Reading a nanobody's interface with a bacterial cupin

The target, a cupin domain-containing protein from bacteria: MDVKFFEFDKLPFEKVTDKVYRHYVWGEKIMLVYFKLEKGAIVPEHHHPNEQVTYILKGSVEVTTQGKKYVVKQGEVLILPANVPHRFEALEDCIDLDVFSPPRQDWLDGTDSYLKK

The starting binder, a 124-residue nanobody (VHH): EVQLVESGGGLVQPGGSLRLSCAASGRTDSILIMGWYRQAPGKGRELVAGILAVGGRTGYADSVKGRFTISRDNAKNTLYLQMNSLRPEDTAVYYCAFGVGAGSMYKEESYQYWGQGTLVTVSS

Modelled complex:
């Protein structure tokens, strides 16, 4: 299959909802996502069948999952197994790099309305 | 930068067939979403068909399902639209469009590069 090449930082942002922006690329098995979260941004509690790695490049987010809260700061990683419910709240302006496996099919199909409230 | 040039439009009788081609040049290795849109006189531009570069999943407008087929040739950087059983209401300018990164094939804002269009006229 063909190799894909991206200038990832130059990809256009999609506004998902108030204070939440993203761009992403995907292959057959992995999706790489750049989230820009403004302070106070909320990604409501949800779950998905994709395993998620969240790597905070700048700022900090509070993740509520399984009755616990994690404050994930710059340089830190949180791994969310498939189907584990989670809620994100940006404590400051953040850059959050997420990896999904498999790729988020709901985003590719345009059925991710829970993010676009 | 990506440049798109459509071809294959023309005049055809109802029930006929046409195949549209979209030749892409430039940095095509960054394209993840490809599609065909159309605009009839006095109407807004609407999705006809889309295809994902990875995995090859396709989507179609309800009005063309079963009659139109989107496909691509990676080696030639070319997107195709096979249009069968054409009807007068298919008359429009057809545009190919390519998108980089985030988005859905069903959303016009997912596409950043657009061709100039090719006219398809279906009439007796």
């Amino acid at each position: 299959m063909d190799v894909k090449f991206f200038e990832f930082d130059k990809l256009p942002f999609e506004k998902v909802t108030d204070k939440v922006y993203r761009h992403y690329v995907w292959g057959e098995k992995i999706m790489l996502v750049y989230f820009k979260l403004e302070k106070g941004a909320i990604v409501p509690e949800h779950h998905h069948p994709n395993e998620q790695v969240t790597y905070i490049l700048k700022g900090s987010v509070e993740v509520t999952t399984q009755g616990k809260k994690y404050v994930v700061k710059q340089g830190e990683v949180l791994i969310l197994p498939a189907n584990v419910p989670h809620r994100f709240e940006a404590l400051e302006d953040c850059i959050d790099l997420d990896v999904f496996s498999p790729p988020r099919q709901d985003w590719l199909d345009g059925t991710d309305s829970y993010l676009k409230k | 930068e990506v440049q798109l040039v459509e071809s294959g439009g023309g005049l055809v009788q109802p029930g006929g067939s046409l195949r549209l081609s979209c030749a892409a040049s430039g940095r095509t290795d960054s394209i993840l979403i490809m599609g065909w849109y159309r605009q009839a006189p006095g109407k807004g531009r609407e999705l006809v068909a889309g295809i994902l570069a990875v995995g090859g999943r396709t989507g179609y407008a309800d009005s063309v399902k079963g009659r139109f087929t989107i496909s691509r040739d990676n080696a030639k950087n070319t997107l195709y639209l096979q249009m069968n059983s054409l009807r007068p209401e298919d008359t429009a300018v057809y545009y190919c469009a390519f998108g980089v990164g985030a988005g859905s094939m069903y959303k016009e804002e997912s596409y950043q590069y657009w061709g100039q269009g090719t006219l398809v006229t279906v009439s007796s």

The site spans the target's N-terminal loop, a strand surface including Glu14 and Arg22 to Trp26, and a helical patch bearing Gln105, Leu108 and Asp109. At the start, the binder's CDR1 lies along target Lys4 to Glu7, CDR2 reaches from Trp26 to the helical patch, and CDR3 meets Leu11, Pro12 and the strands. Residues are numbered sequentially along each chain, without an antibody scheme.

Every structure and outcome here is a computed prediction, with no laboratory measurement behind it. Each variant is compared with its parent, the best design up to that point.

Would Arg27→Leu with Ala53→Leu count as affinity maturation? No, predicted affinity stays flat, and the parent is kept. In CDR1, Leu27 gives up arginine's salt bridge to target Glu7 and finds no steady partner. In CDR2, Leu53 rests against target Lys4, which alanine only grazed. The backbone hydrogen bond to target Phe5 passes from binder Asp29 to Ser30. Either the salt bridge is worth little, or the new contacts make up for it.

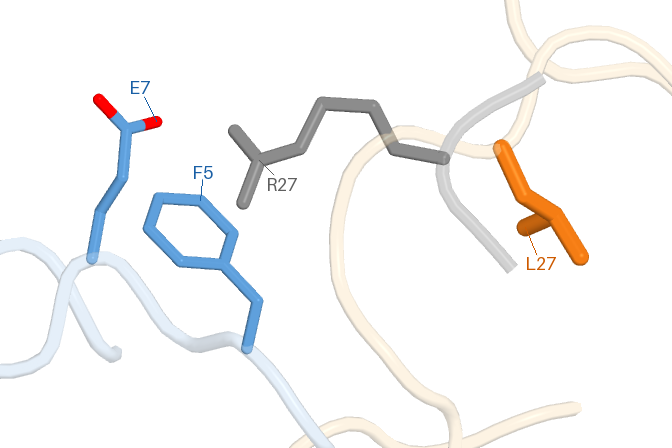
Arg27→Leu beside target Phe5 and Glu7, with the old side chain gray, the new one orange and target residues blue. Each close-up shows one of several predicted models, with close polar atoms joined by dashes; the description keeps to bonds found in a majority of the models.

Does Val54→Ala with Gly103→Ser damage the interface? Yes, predicted binding suffers. In the parent, Val54 of CDR2 sits against target Trp26, Gly27 and Glu28, while Gly103 of CDR3 hydrogen-bonds through its backbone to target Tyr24. The variant cannot be placed reliably. Lost nonpolar bulk or a crowded glycine position could be responsible, and both replacements are dropped.

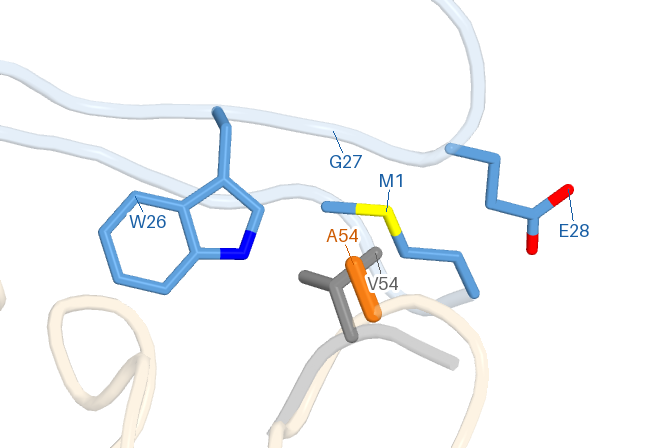
Val54→Ala with target Met1, Trp26, Gly27 and Glu28.

Would the Gly101→Arg variant bind better or worse than its parent? Worse, by prediction, so it is set aside. This CDR3 glycine only brushes target Tyr24 and Trp26, yet with arginine there is no trustworthy binding geometry. The loop may need glycine's small size or its freedom to bend.

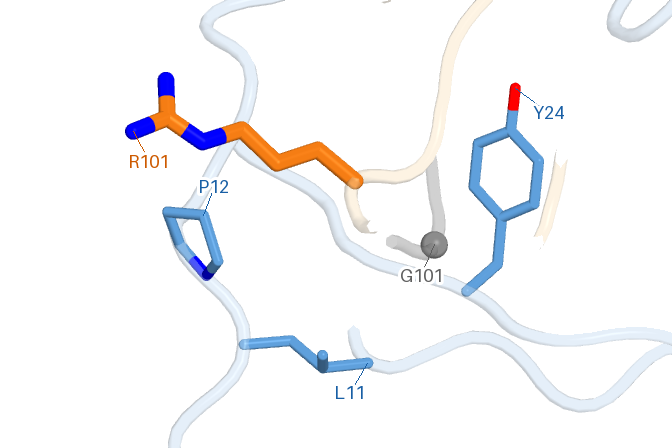
Gly101→Arg with target Leu11, Pro12 and Tyr24.

Does Ala102→Thr with Ser104→Gly leave affinity intact? Predicted affinity actually increases, and this variant becomes the parent. Ala102 lay against target His23 and Tyr24, pairing backbone to backbone with the latter. Thr102 keeps both neighbors, reaches target Glu14 and bonds to the Tyr24 backbone through its side chain. Position 104 touches the target only lightly before and after. Threonine's methyl and hydroxyl plausibly suit an exposed strand edge, though glycine may also help by easing the CDR3 turn.

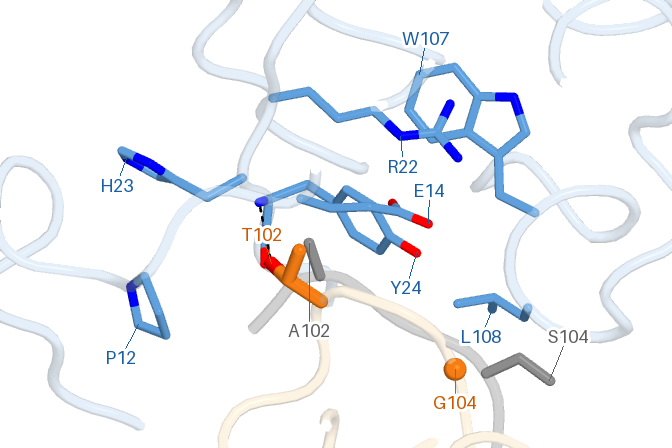
Ala102→Thr and Ser104→Gly with target Glu14, His23, Tyr24 and Leu108.

Would Ala53→Met with Gly104→Lys be a gain or a loss? A predicted loss, so the parent stands. Met53, like alanine, hardly meets target Lys4. Lys104 hydrogen-bonds to the backbone of target Trp107 but brings its positive charge near target Arg22. The binder also loses the Lys107 salt bridge to target Glu14, and its Val100 and Tyr106 leave target Pro12 and Asp109, respectively. Repulsion may be unsettling CDR3, although the lysine is not tested alone.

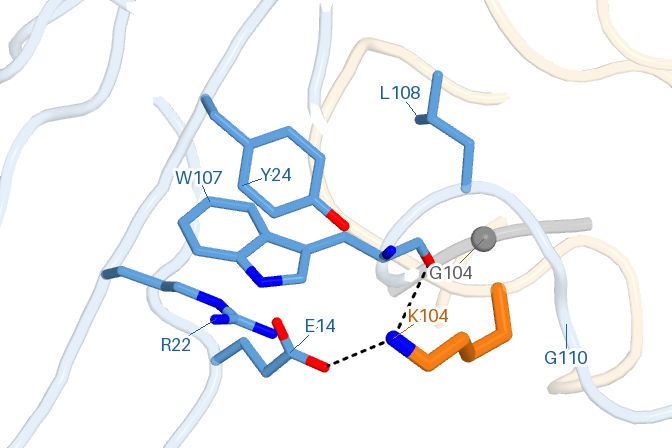
Gly104→Lys with target Glu14, Arg22 and Trp107.

If we make Ser30→Thr and Ala53→Val, do we lose affinity? No, predicted affinity is about the same, and neither replacement is adopted. Ser30 rested on target Phe6, whereas Thr30 only skims Phe5 and Phe6. Val53 remains marginal to target Lys4. Hydrogen bonds appear from binder Asn74 to target Asp2 and from binder Met105 to target Leu108, perhaps offsetting some lost packing.

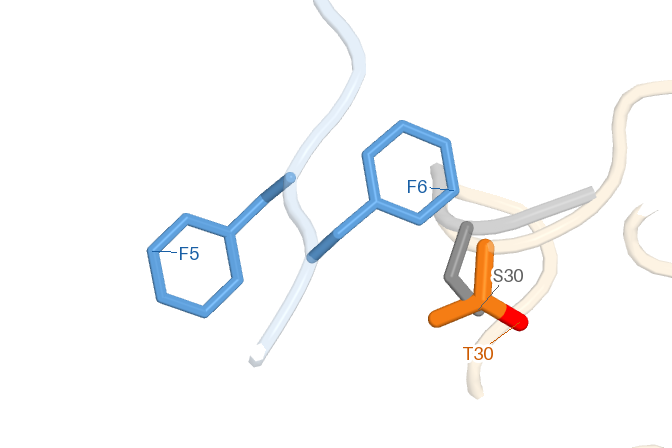
Ser30→Thr with target Phe5 and Phe6.

Would Leu32→Ile mature the binder's affinity? No, it sharply erodes predicted affinity and is discarded. Leu32 of CDR1 nestles among target Phe6, Val25 and Trp26, while the isoleucine variant has no dependable pose. The two side chains are equally large and similarly hydrophobic, but isoleucine branches closer to the backbone. This patch therefore seems to select for shape.

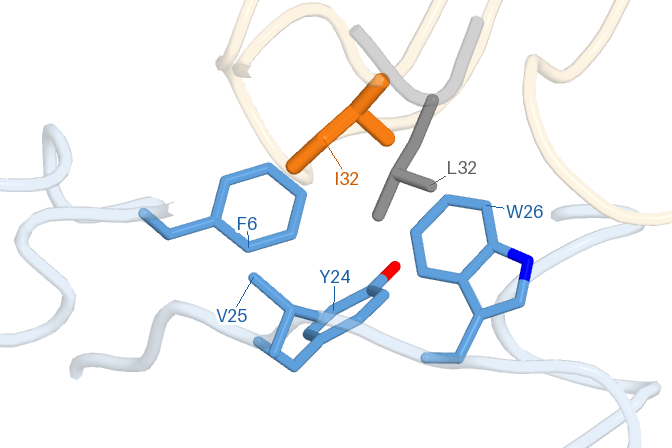
Leu32→Ile with target Phe6, Val25 and Trp26.

Does Val54→Arg harm the interface? Yes, binding is expected to suffer, and valine stays. Arg54 keeps contact with target Gly27, reaches Met1 and hydrogen-bonds to the Asp2 backbone, but abandons valine's packing on Trp26 and Glu28. It forms no salt bridge with that glutamate. Compact nonpolar contact beside the tryptophan seems worth more, which would also fit the earlier alanine variant.

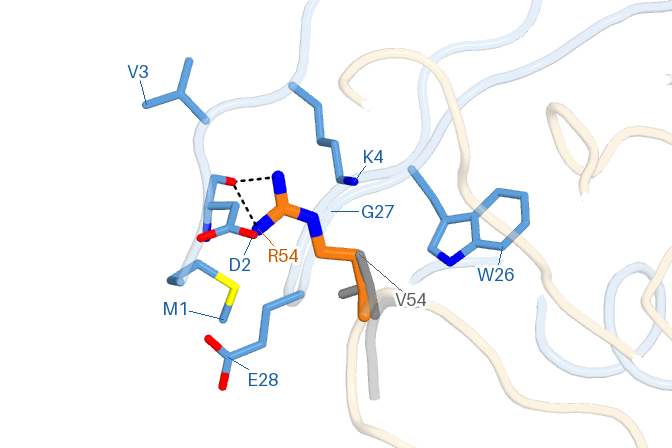
Val54→Arg with target Met1, Asp2, Trp26, Gly27 and Glu28.

Would a variant with Leu52→Tyr and Arg57→Gln bind better or worse? Better, in the model, and both CDR2 replacements carry forward. Leu52 touched target Leu108; Tyr52 spans Trp26 and Leu108 and hydrogen-bonds to the Leu108 backbone. Arg57 lay on target Gln105 and formed a salt bridge with Asp109, whereas Gln57 hydrogen-bonds to both. Binder Ile33 eases off Trp26. Tyrosine's ring and hydroxyl appear well suited to bridging strand and helix, but the credit belongs to the pair.

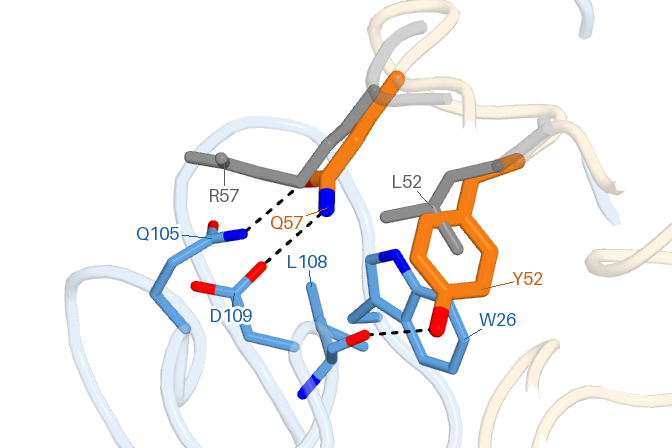
Leu52→Tyr and Arg57→Gln with target Trp26, Gln105, Leu108 and Asp109.

Does affinity survive Arg27→Met with Gly103→Arg? No, predicted affinity drops steeply, and the parent remains. Met27 loses arginine's contacts with target Phe5 and Glu7. Arg103 keeps the backbone bond to target Tyr24 and even adds a salt bridge to Glu14. However, binder Asp29 and Ile31 lose their backbone bonds to target Phe5 and Lys4, and binder Val100 leaves Pro12. Since removing Arg27 was tolerated in an earlier pair, suspicion leans toward position 103, without proof.

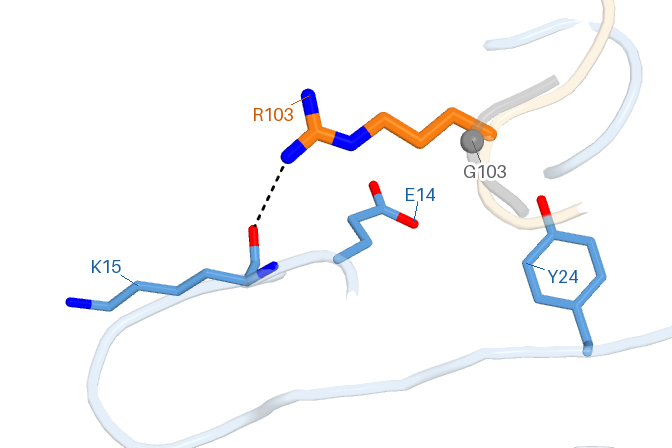
Gly103→Arg with target Glu14, Lys15 and Tyr24.

Is Ile33→Pro with Tyr106→Gly a gain or a loss for binding? The prediction is a loss, so neither is kept. Pro33 gives up isoleucine's faint contact with target Trp26. Gly106 loses tyrosine's packing on target Asp109 and merely grazes Tyr114 and Leu115. The binder shifts, and its Leu32 leaves target Lys4. Proline could distort the end of CDR1, or the missing ring could deprive CDR3 of support.

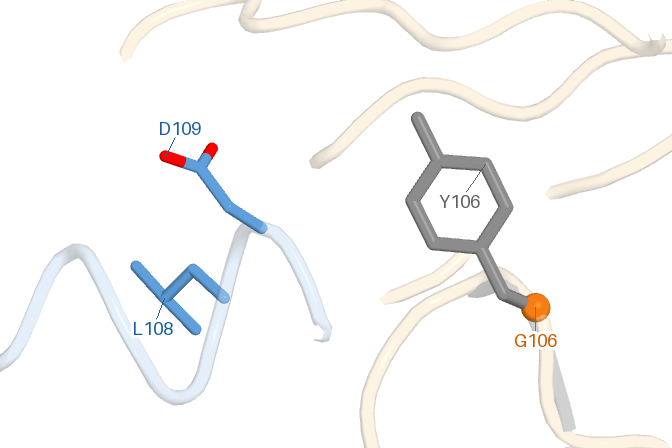
Tyr106→Gly with target Leu108 and Asp109.

If we make Val100→Leu, do we lose affinity? No, we are predicted to gain it, and this is the new parent. In CDR3, valine touched target Leu11 and Pro12, while leucine packs only against Leu11. Binder Leu32 also loses contact with target Lys4. The contacts do not explain the gain, though a longer side chain that branches farther out may fit Leu11 more comfortably.

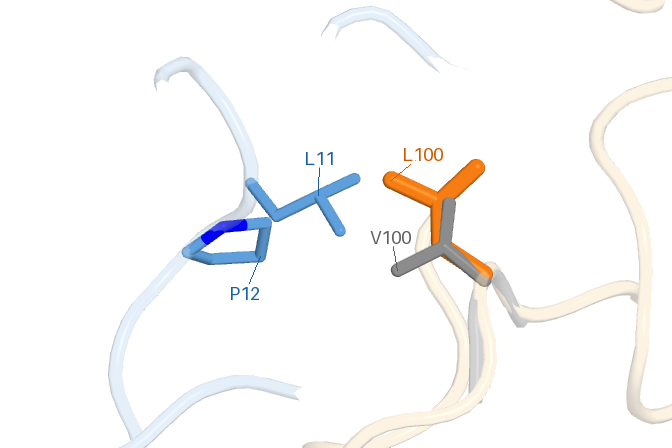
Val100→Leu with target Leu11 and Pro12.

Would Ser30→Asp with Leu100→Tyr be an affinity-maturing change? Yes, modelled affinity rises, and both are retained. Asp30 rests on target Phe6 as serine did. Tyr100 covers target Pro12 as well as Leu11, and aromatic rings often stack well on proline. Binder Thr28 gains a backbone hydrogen bond to target Lys4, and binder Leu32 touches that lysine again. Either the broader ring or a better-seated CDR1 could account for the improvement.

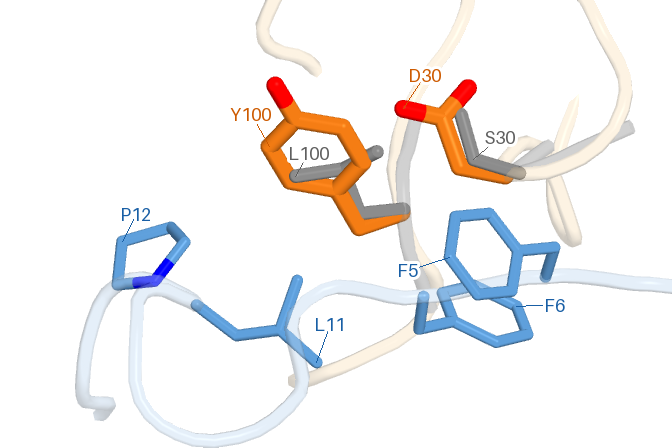
Ser30→Asp and Leu100→Tyr with target Phe5, Phe6, Leu11 and Pro12.

Does Ala53→Gln with Gly103→Ser damage the interface? Yes, predicted binding suffers badly, and the parent is unchanged. Gln53 makes firmer contact with target Lys4 than alanine did. Ser103, however, loses glycine's backbone bond to target Tyr24, and neighboring Thr102 loses both its packing and its hydrogen bond there. Every variant replacing Gly103 has fared worse, which suggests a need for glycine, although each carried a second replacement.

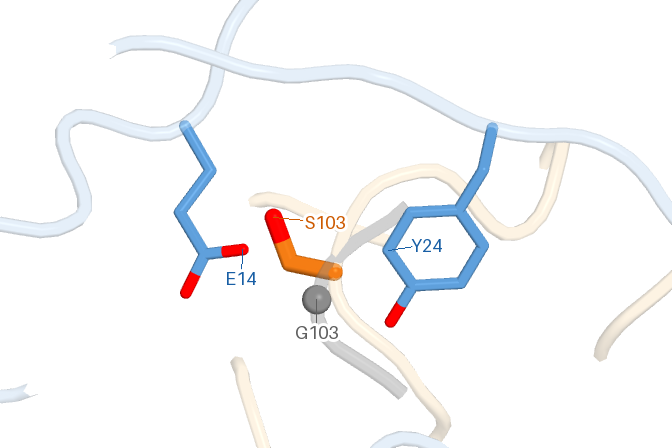
Gly103→Ser with target Glu14 and Tyr24.

Would Tyr52→Phe with Tyr100→Ile bind better or worse than the parent? Far worse, according to the prediction, so both tyrosines stay. Phe52 still lies on target Trp26 and Leu108, but has no hydroxyl to bond to the Leu108 backbone. Ile100 keeps target Leu11 and loses Pro12, while binder Val54 slips off target Met1 and Trp26. Leucine at 100 did well without Pro12, so the missing hydroxyl at 52 or isoleucine's branching is a likelier cause.

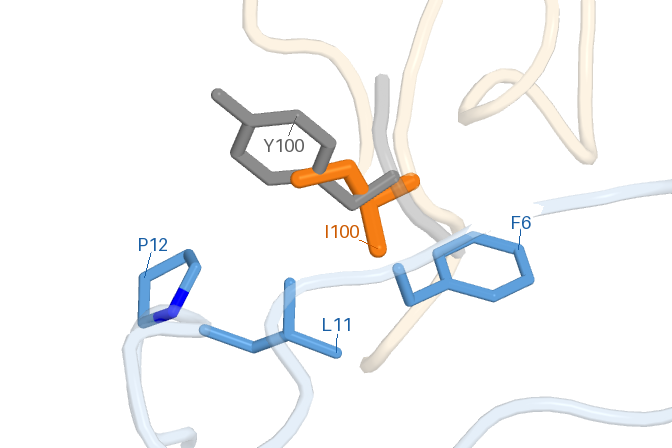
Tyr100→Ile with target Phe6, Leu11 and Pro12.

Does Thr102→Pro with Lys107→Arg leave affinity intact? No, computed affinity falls a long way, and the variant is rejected. Arg107 preserves lysine's salt bridge to target Glu14 and avoids its closeness to the like-charged target Lys116. Pro102 lies against target Pro12, Phe13 and Glu14, forfeiting threonine's hold on His23 and Tyr24. Proline has neither a hydroxyl nor a backbone NH to offer that strand, making it the more plausible cause.

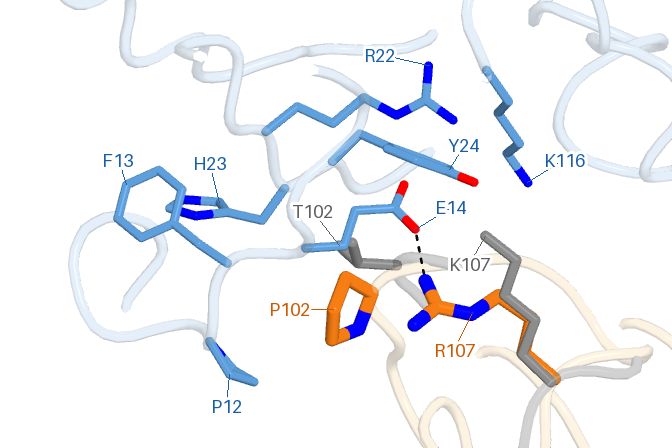
Thr102→Pro and Lys107→Arg with target Pro12, Glu14, His23, Tyr24 and Lys116.

Would Asp29→Leu with Ala53→Trp be a gain or a loss? A loss is predicted, and the parent is kept. Trp53 leans on target Lys4, which alanine scarcely reached. Leu29 loses aspartate's backbone pairing with target Phe5 and makes no lasting contact, and binder Arg27 also loses its hydrogen bond to Phe5. Aspartate may help shape CDR1 for that pairing, or tryptophan's bulk may displace the loop.

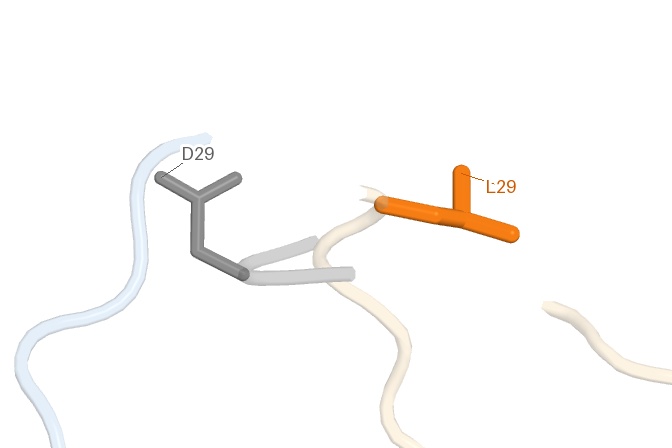
Asp29→Leu, with the old binder laid onto the new pose and no target residue near enough to draw.

The best design overall carries Ser30→Asp, Leu52→Tyr, Arg57→Gln, Val100→Tyr, Ala102→Thr and Ser104→Gly. It is predicted to bind far better than the starting nanobody, with a confidently modelled interface.

Its sequence: EVQLVESGGGLVQPGGSLRLSCAASGRTDDILIMGWYRQAPGKGRELVAGIYAVGGQTGYADSVKGRFTISRDNAKNTLYLQMNSLRPEDTAVYYCAFGYGTGGMYKEESYQYWGQGTLVTVSS

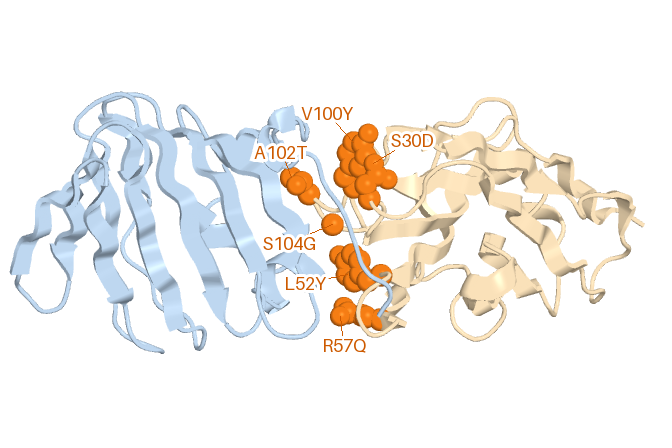
The whole final complex, with the target pale blue, the binder pale orange and side chains that differ from the start as orange spheres.

Against this target, the predictions favor well-fitted nonpolar side chains supported by hydrogen bonds to exposed backbone. In CDR1, that means a backbone running along target Lys4 and Phe5, with Leu32 seated among target Phe6, Val25 and Trp26. In CDR2, they favor compact Val54 beside target Trp26, a ring with a hydroxyl at 52 for target Leu108, and a hydrogen-bonding Gln57 facing target Gln105 and Asp109. In CDR3, they favor leucine or tyrosine at 100 over target Leu11, Thr102 against target His23 and Tyr24, and glycines at 101, 103 and 104. The binder's Tyr106 and Lys107 complete the interface at target Asp109 and Glu14.

The clearest things to avoid, each tested alone, are isoleucine at 32 and arginine at 54 or 101. Paired replacements also caution against any side chain at 103, proline at 102, positive charge near target Arg22, and removing the hydroxyl at 52. No variant enlarging Ala53 improves predicted binding, and a new salt bridge is no assurance of a gain when packing and backbone bonds are lost elsewhere.